Designing a nanobody against a helix and a strand

This site posed a mixed chemical problem: hydrophobic side chains lay among charged and polar ones, on a helix and a neighbouring strand, and a binder had to cover the former while finding partners for the latter. The target was a Bacteroidota protein containing a type I restriction enzyme R protein N-terminal domain. Every structure and outcome here was computed, and none was measured.

Target sequence: MFSPTPLNLPPFKARISKKNNAIYIFDELRKKELVLTPEEWVRQHWINYLSMIKNYPKALMNIEGGLRLNSLQRRSDLLIYNSKGHKIVLAEFKAPHVKITQKVFEQIANYNSVHRIPYLLVSNGINHYYCKVDFDRESYEFIEEIPAYEEIG

Starting nanobody: QVQLQESGGGLVQAGGSLRLTCALSERISDDDSVGWFRQPPGKEREFVASLSGSGDDAHYTDSVKGRFTISRDNAENTLYLQMNSLKTEDTAVYYCAALLFNFGRYSYFRRYWGQGTQVTVSS

Structure prediction before any mutation:
């Protein structure tokens, strides 16, 4: 029986299945079953929270558009667009046991010097960090919560 | 507000070595990061190397691994980039950079740049 780590996020009714001695979770964005890992558990909770609580349209979310952090980490990060096609949120997810350090923010800042995404979300499902970007100062202001889609879409 | 000043650029033959130096006007904390970026002719500025404020964690872009070494001298508040086995594709303006974290009532992190120093690698 899968017994995932409790997260600091609202629960949702995940579509869980078991096959070949592995546990799978259905990913509504990619329309397929994925092996349920601790990181995937965090990501799926965030997709639900962003869509159901913060009103981000699932159709504007893209997993495969994420930041390449270094040669050893290839990530399918979450990238959210507005209806005009602008990238508005870049999200980076880690497994719950992974400590969030300044290194991930450095890597995002390096990526963002070119891509200019105005909002950043970093989470391991327990600790969550949000930044609003001030491009004129090259400053990343930590804010208390990710804004709703209506505020920044 | 930290000021960064690069030195040590110049013209060097392929296969040669060069050491860049960056003087920082302020000390950085263990939570901060310093590093080097470069802008090749006609291209976007790109990441080269970074070093944590503690000095314990260095990271390099793939094309320079094994050839470049980032280091710092805490007593002199100075960052270095030792560049060995230089190639013509390493030709660029090299920028020293710092990413400073401020934790308190107003939490933020901010990027600061030097003015850049030209490195030209001839065949």

Residues were numbered sequentially along each chain, without an antibody numbering scheme. In the starting model, the nanobody's third binding loop, CDR3, ran along the target strand, with Ser107, Phe109 and Arg111 pairing backbone to backbone with target Phe142, Tyr140 and Glu138. Binder Leu99 and Phe101 rested on the helix, where Ser33 and Ser50 also hydrogen bonded to target Glu106. Each round began from the best design so far, the working design.

Round 1 made Asp57Trp/Tyr108Ile, and with the starting design as the baseline, the pair sharply lowered predicted affinity. Binder Asp57, in CDR2, had formed a salt bridge with target Lys103, and Tyr108, in CDR3, had lain against target Glu141. The variant had no reliable pose. Losing the charge pair or the aromatic ring could have hurt, but the two effects could not be separated.

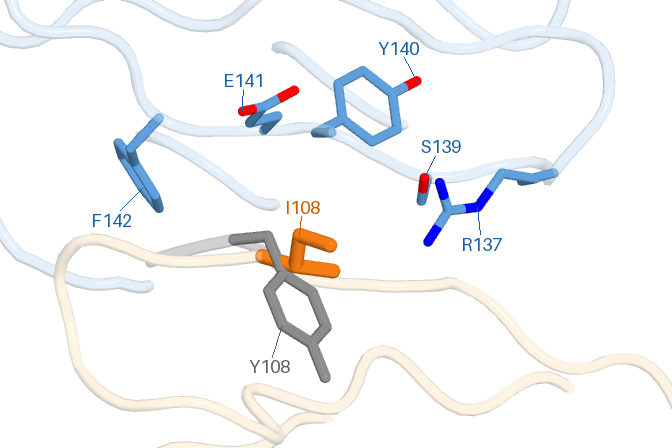
Tyr108Ile is shown beside target Arg137 through Phe142, with the old side chain gray, the new one orange and the target's residues blue. Here and below, any dashes link polar atoms that lie close in one sampled model; a bond that most other predictions lack is treated as absent in the text.

For Ser107Leu/Arg110Asn in round 2, the predicted outcome against the working design was a large loss. Along the strand, binder Ser107 had touched target Phe142, while Arg110 had hydrogen bonded to target Ser139 near the like charge of Arg137. Asparagine removed that repulsion, yet the variant could not be placed with confidence, so any relief was apparently outweighed.

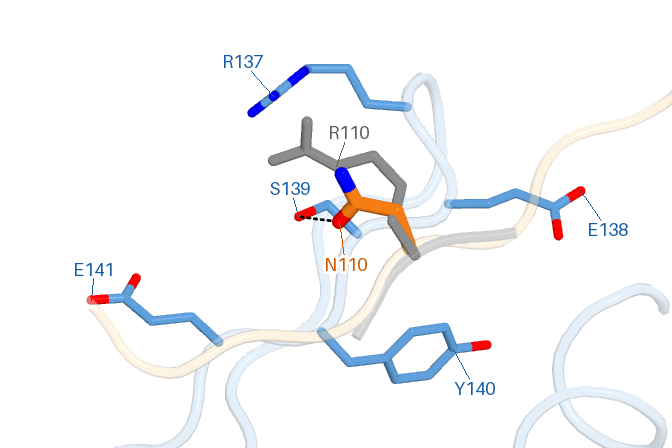
Arg110Asn is shown with target Arg137 through Glu141.

Round 3 brought Ser50Arg/Phe101Tyr, which on this prediction would make binding much weaker. Binder Ser50, in CDR2, had bonded to target Glu106, and Phe101 had leaned on target Gln102 and Phe105. No dependable pose emerged. Arginine might seem a natural partner for glutamate, but it may have been too large here, and the tyrosine's share of the loss remained unknown.

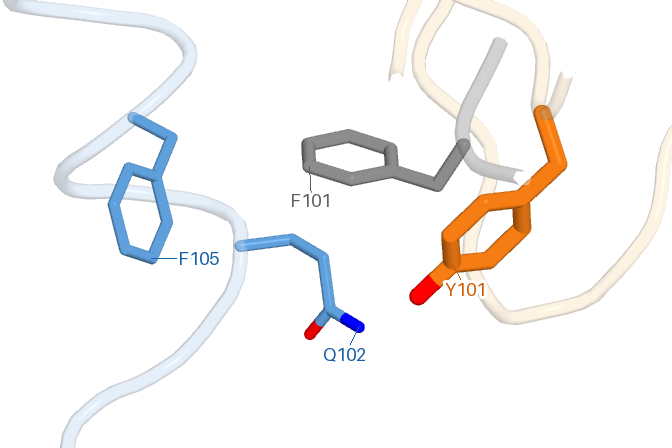
Phe101Tyr is laid onto the earlier design's pose, beside target Gln102 and Phe105.

Relative to the working design, Ser107Ala/Tyr108Phe in round 4 kept predicted affinity near baseline and was not adopted. Binder Ala107 preserved the backbone bond and packing with target Phe142. Phe108 only grazed target Ser139 through Phe142, where tyrosine had rested on Glu141. Each change removed a hydroxyl, suggesting that neither hydroxyl was essential.

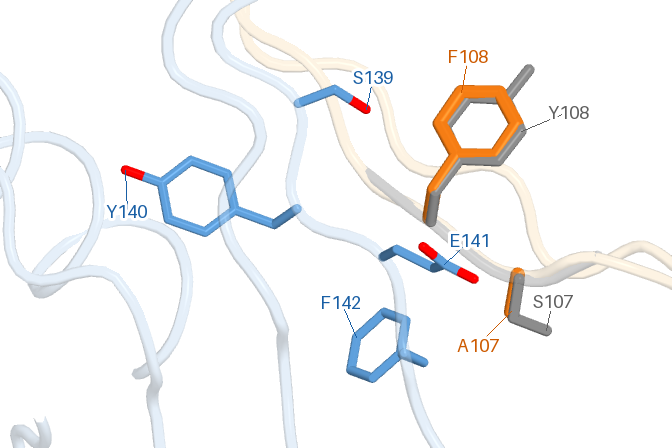
Ser107Ala/Tyr108Phe is shown along target Ser139 through Phe142.

In round 5, the computed binding outcome for Leu99Asp was a large loss against the working design. This CDR3 leucine had packed against target Glu106 and Ala109, and the variant had no trustworthy pose. In this version of the loop, trading a hydrophobic contact for a negative charge near a glutamate may have been too costly.

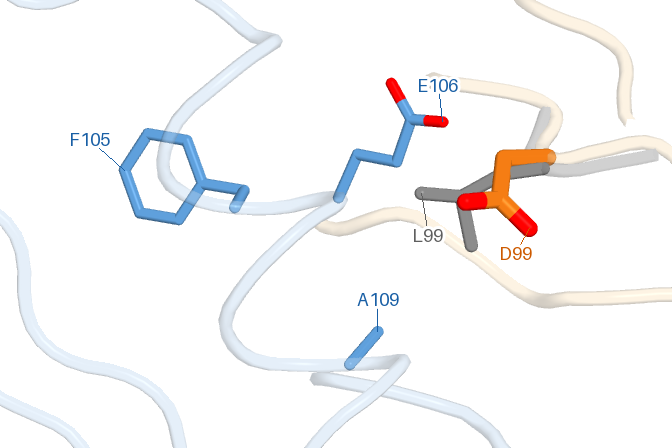
Leu99Asp is laid onto the earlier design's pose, near target Phe105, Glu106 and Ala109.

Ser50Asn/Phe109Trp, in round 6, was predicted to make binding far weaker. Binder Phe109 had nestled among target Phe105, Cys131, Tyr140 and Phe142, a hydrophobic patch spanning helix and strand. The new pose was too uncertain to read. Tryptophan may have overfilled the patch, or asparagine may have disturbed the bond from Ser50 to target Glu106.

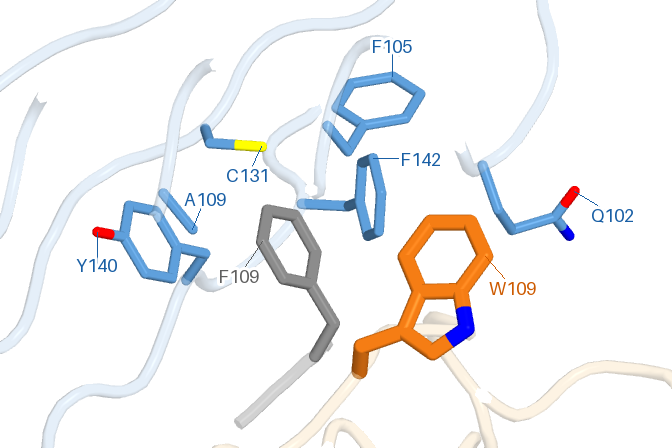
Phe109Trp is laid onto the earlier design's pose, among target Phe105, Cys131, Tyr140 and Phe142.

Compared with the working design, Tyr108Leu/Phe109Ile in round 7 greatly lowered modelled affinity. It replaced the binder rings that had met target Glu141 and the hydrophobic patch, and left no credible pose. Since both new side chains were hydrophobic, the result suggested that size or flat aromatic shape mattered at one or both positions.

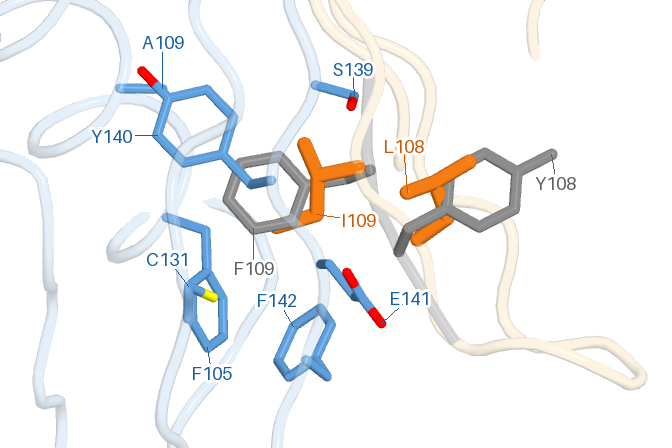
Tyr108Leu/Phe109Ile is shown with target Phe105, Ala109, Cys131 and Ser139 through Phe142.

For Ser107His in round 8, the predicted outcome was a loss relative to the working design. Binder His107 kept the serine's backbone bond and packing with target Phe142, so the contacts did not explain the decline.

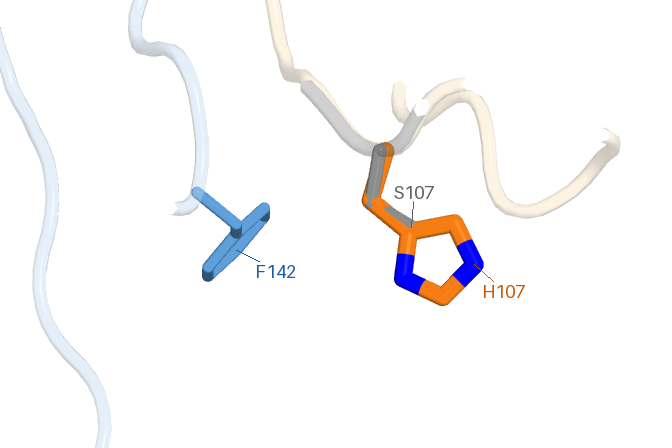
Ser107His is shown next to target Phe142.

Round 9 made Phe101Trp, which on this prediction would strengthen binding. Binder Trp101 still lay against target Gln102 and Phe105, but also reached Phe142 and hydrogen bonded to Glu106. Its indole offered a broader face and an NH donor, which plausibly suited a spot where aromatic rings adjoined a carboxylate. Although binder Phe109 lost touch with target Cys131, this variant became the working design.

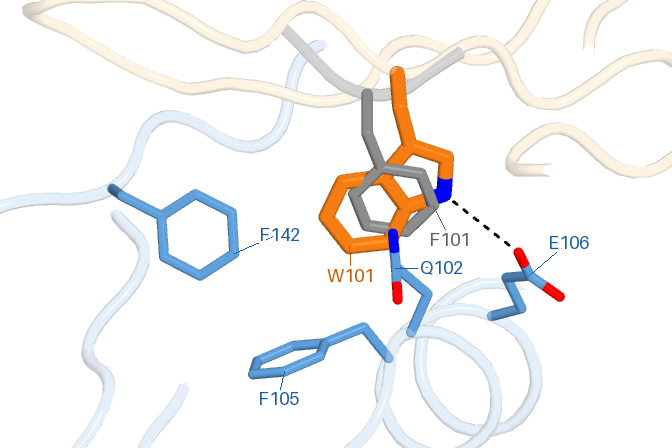
Phe101Trp is shown among target Gln102, Phe105, Glu106 and Phe142.

From that baseline, Leu100Val/Phe103Tyr in round 10 raised predicted affinity, and both CDR3 changes were carried forward. Binder Phe103 had only brushed target Gln102, whereas tyrosine hydrogen bonded to it. Position 100 made no lasting target contact before or after. Elsewhere, binder Ser33 settled against target Glu106, and Arg110 and Arg111 gained bonds to the backbones of target Arg137 and Ala109. The tyrosine hydroxyl was an appealing explanation, but valine could also have helped by reshaping the loop.

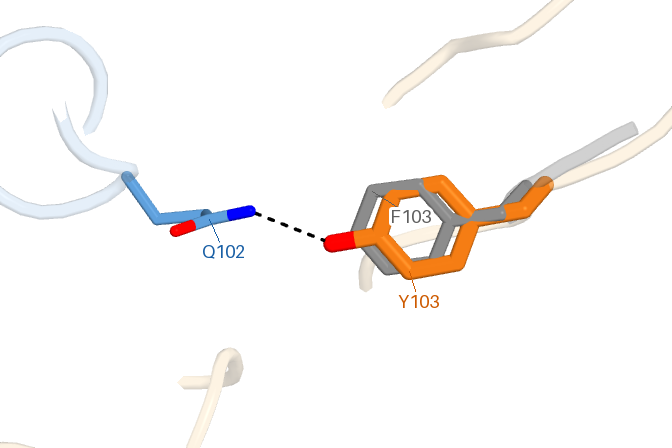
Phe103Tyr is shown beside target Gln102.

Round 11 returned to Leu99Asp, and against the current working design its predicted outcome was a gain, so it was kept. Binder Asp99 gave up the leucine's contact with target Ala109 and sat against Glu106 despite their like charges, which hardly explained an improvement. Around it, binder Asp31 exchanged packing on target Gln102 for a hydrogen bond from its own backbone, and Ser33 exchanged packing on Glu106 for a hydrogen bond. Framework Glu44 met target Val114, while binder Arg111 lost its bond to Ala109.

The same change had been strongly disfavored in round 5. Only positions 100, 101 and 103 differed between the two backgrounds, so the remodelled loop presumably accommodated an aspartate that the original could not.

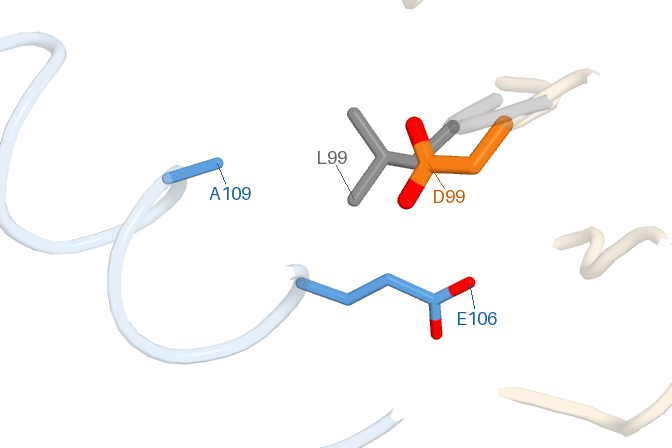
Leu99Asp is shown with target Glu106 and Ala109.

Ser33Tyr/Arg110Asp, in round 12, was expected from the model to make binding far weaker. Binder Ser33, in CDR1, had bonded to target Glu106, and Arg110 had rested on target Ser139. The nanobody now took a different pose, with Tyr33 bonding to target Thr5 and lying against Thr5 and Pro6, while Asp110 found no steady partner. Either change could have unsettled the old arrangement, and the new contacts evidently did not compensate.

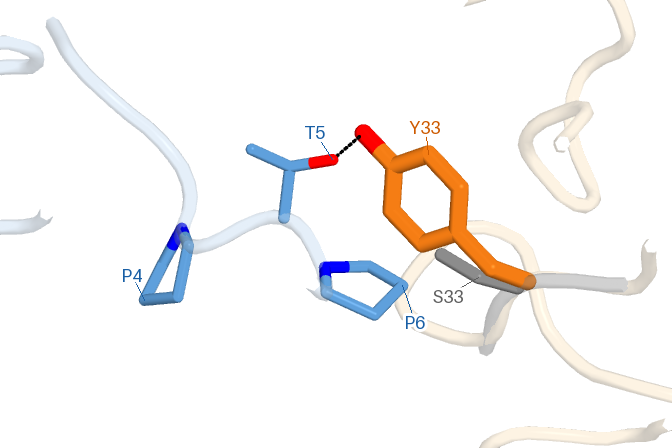
Ser33Tyr is shown near target Pro4, Thr5 and Pro6, with the old binder laid onto the new pose.

With the working design as the baseline, Ser107Met in round 13 lowered predicted affinity. Like histidine, binder Met107 retained both the backbone bond and the packing with target Phe142. The contacts again gave no reason, though the pattern hinted at a cost for bulk.

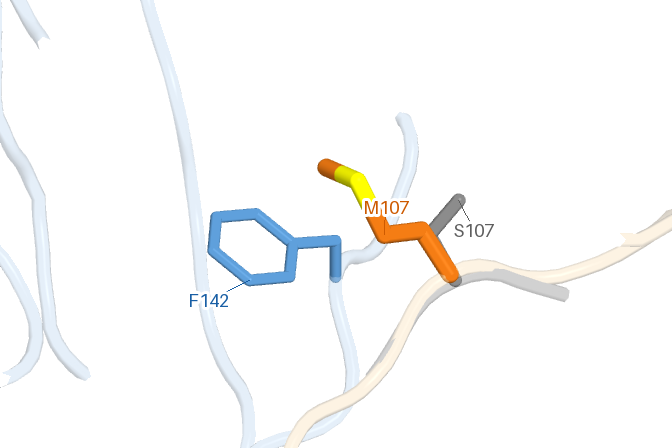
Ser107Met is shown beside target Phe142.

The computed outcome for Ser107Arg in round 14 was a loss against the working design. Binder Arg107 held the same contacts with target Phe142, and Tyr106 gained contact with target Glu141, but Trp101 came away from target Phe105. A long side chain may have shifted the loop. Histidine, methionine and arginine had each fared worse than serine, pointing to size more than charge.

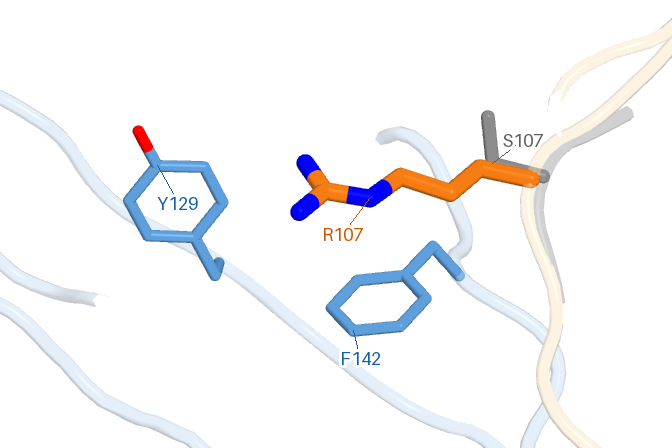
Ser107Arg is shown with target Tyr129 and Phe142.

Round 15 made Ser33Pro, which on this prediction would weaken binding greatly. Binder Pro33 touched target Gln102 and Glu106 but could not donate the serine's hydrogen bond. Binder Ser50 picked up a bond to Glu106, yet Asp31 lost its backbone bond to Gln102 and Asp99 drew away from Glu106. The missing donor and proline's constrained backbone probably both contributed.

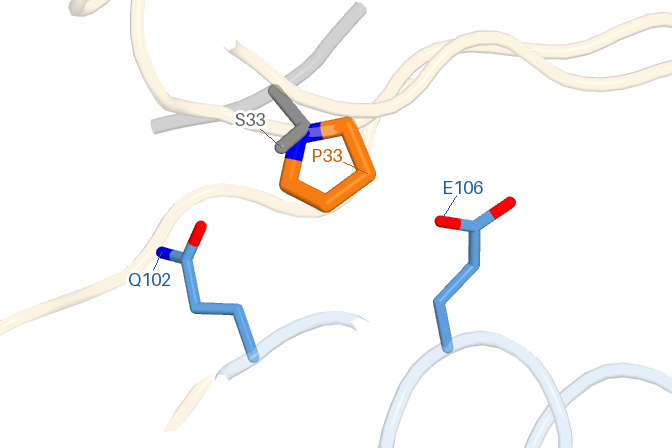
Ser33Pro is shown beside target Gln102 and Glu106.

Relative to the working design, Ser50Tyr in round 16 sharply reduced modelled affinity. Binder Ser50 had by then only skimmed target Lys103. Tyrosine pressed against target Glu106, and binder Asp62 gained a bond to target Ser71. However, binder Ser107 and Arg110 lost their packing on target Phe142 and Ser139, and Arg111 lost its bond to the Glu106 backbone. The ring may have levered the interface out of position, suggesting that the serine's value lay in being small.

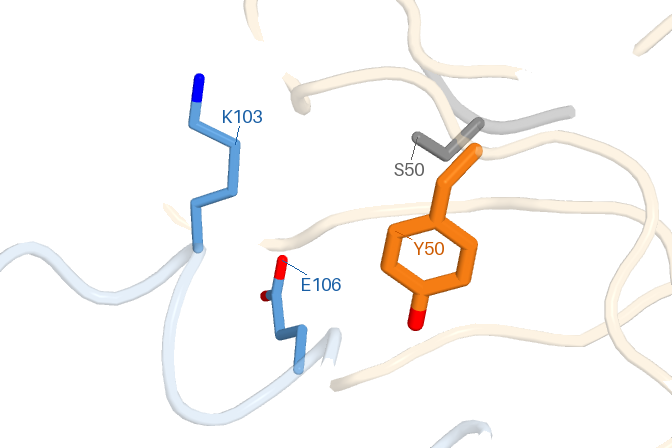
Ser50Tyr is shown with target Lys103 and Glu106.

For Arg111Lys in round 17, the predicted binding outcome was a large loss against the working design. Binder Arg111 had linked helix and strand, bonding to target Asn110 and the backbones of Glu106 and Glu138. Lysine kept the Asn110 and Glu138 bonds and lay against Ala109 and Asn110, but missed the Glu106 backbone, and framework Phe47 lost contact with Asn110. With the charge unchanged, arginine's branched array of hydrogen bond donors seemed to be what mattered.

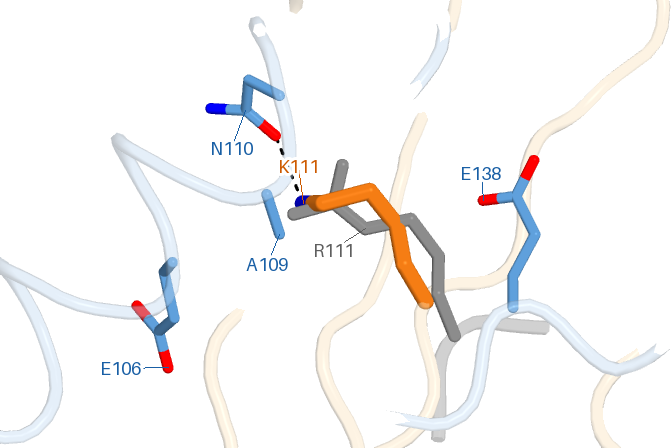
Arg111Lys is shown among target Glu106, Ala109, Asn110 and Glu138.

Tyr108Trp/Arg110Asp, in round 18, was predicted to make binding much weaker. Binder Tyr108 and Arg110 had rested on target Glu141 and Ser139, and the variant could not be reliably positioned. Aspartate may have been repelled by a strand bearing Glu138 and Glu141, though the larger ring could equally have been responsible.

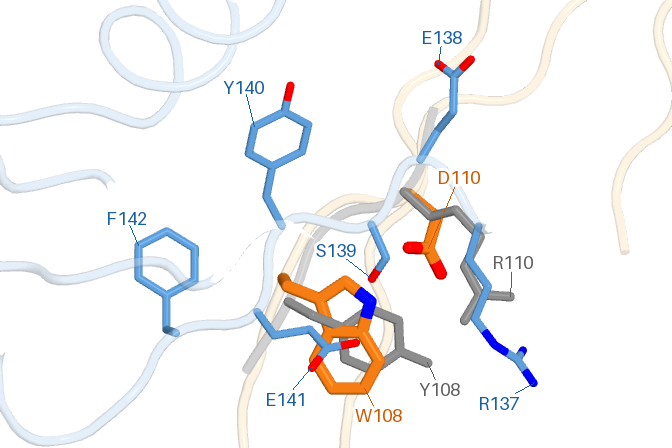
Tyr108Trp/Arg110Asp is laid onto the earlier design's pose, along target Arg137 through Phe142.

The best design overall came from round 11 and carried Leu99Asp/Leu100Val/Phe101Trp/Phe103Tyr, all in CDR3. It was predicted to bind far better than the start, with a confidently modelled interface.

Final nanobody: QVQLQESGGGLVQAGGSLRLTCALSERISDDDSVGWFRQPPGKEREFVASLSGSGDDAHYTDSVKGRFTISRDNAENTLYLQMNSLKTEDTAVYYCAADVWNYGRYSYFRRYWGQGTQVTVSS

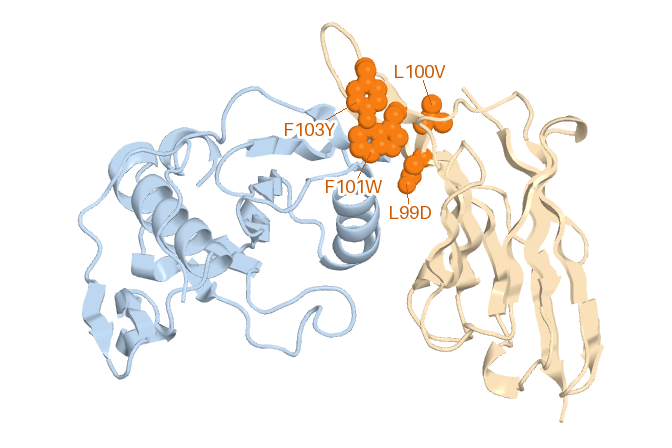
The whole final complex is shown with the target pale blue, the binder pale orange and the side chains that differ from the start as orange spheres.

Taken together, the predictions favored a binder that paired its CDR3 backbone with target Glu138, Tyr140 and Phe142 while offering the helix both aromatic surface and hydrogen bond donors. On the binder, that meant tryptophan at 101 to span target Phe105, Phe142 and Glu106, serine at 33 to bond to Glu106, and arginine at 111 to reach Asn110 and the helix backbone. Phenylalanine at 109 covered the hydrophobic patch. Tyrosine at 103, facing target Gln102, was favored together with valine at 100, and aspartate at 99 only once the loop had been remodelled.

The predictions argued against bulk at binder positions 50 and 107, proline at 33 and lysine at 111. They also favored retaining Asp57, Phe109, Arg110 and a tyrosine or phenylalanine at 108, though that evidence came only from paired changes. The preferred binder added contacts around the target's helix while leaving its fit along the strand undisturbed.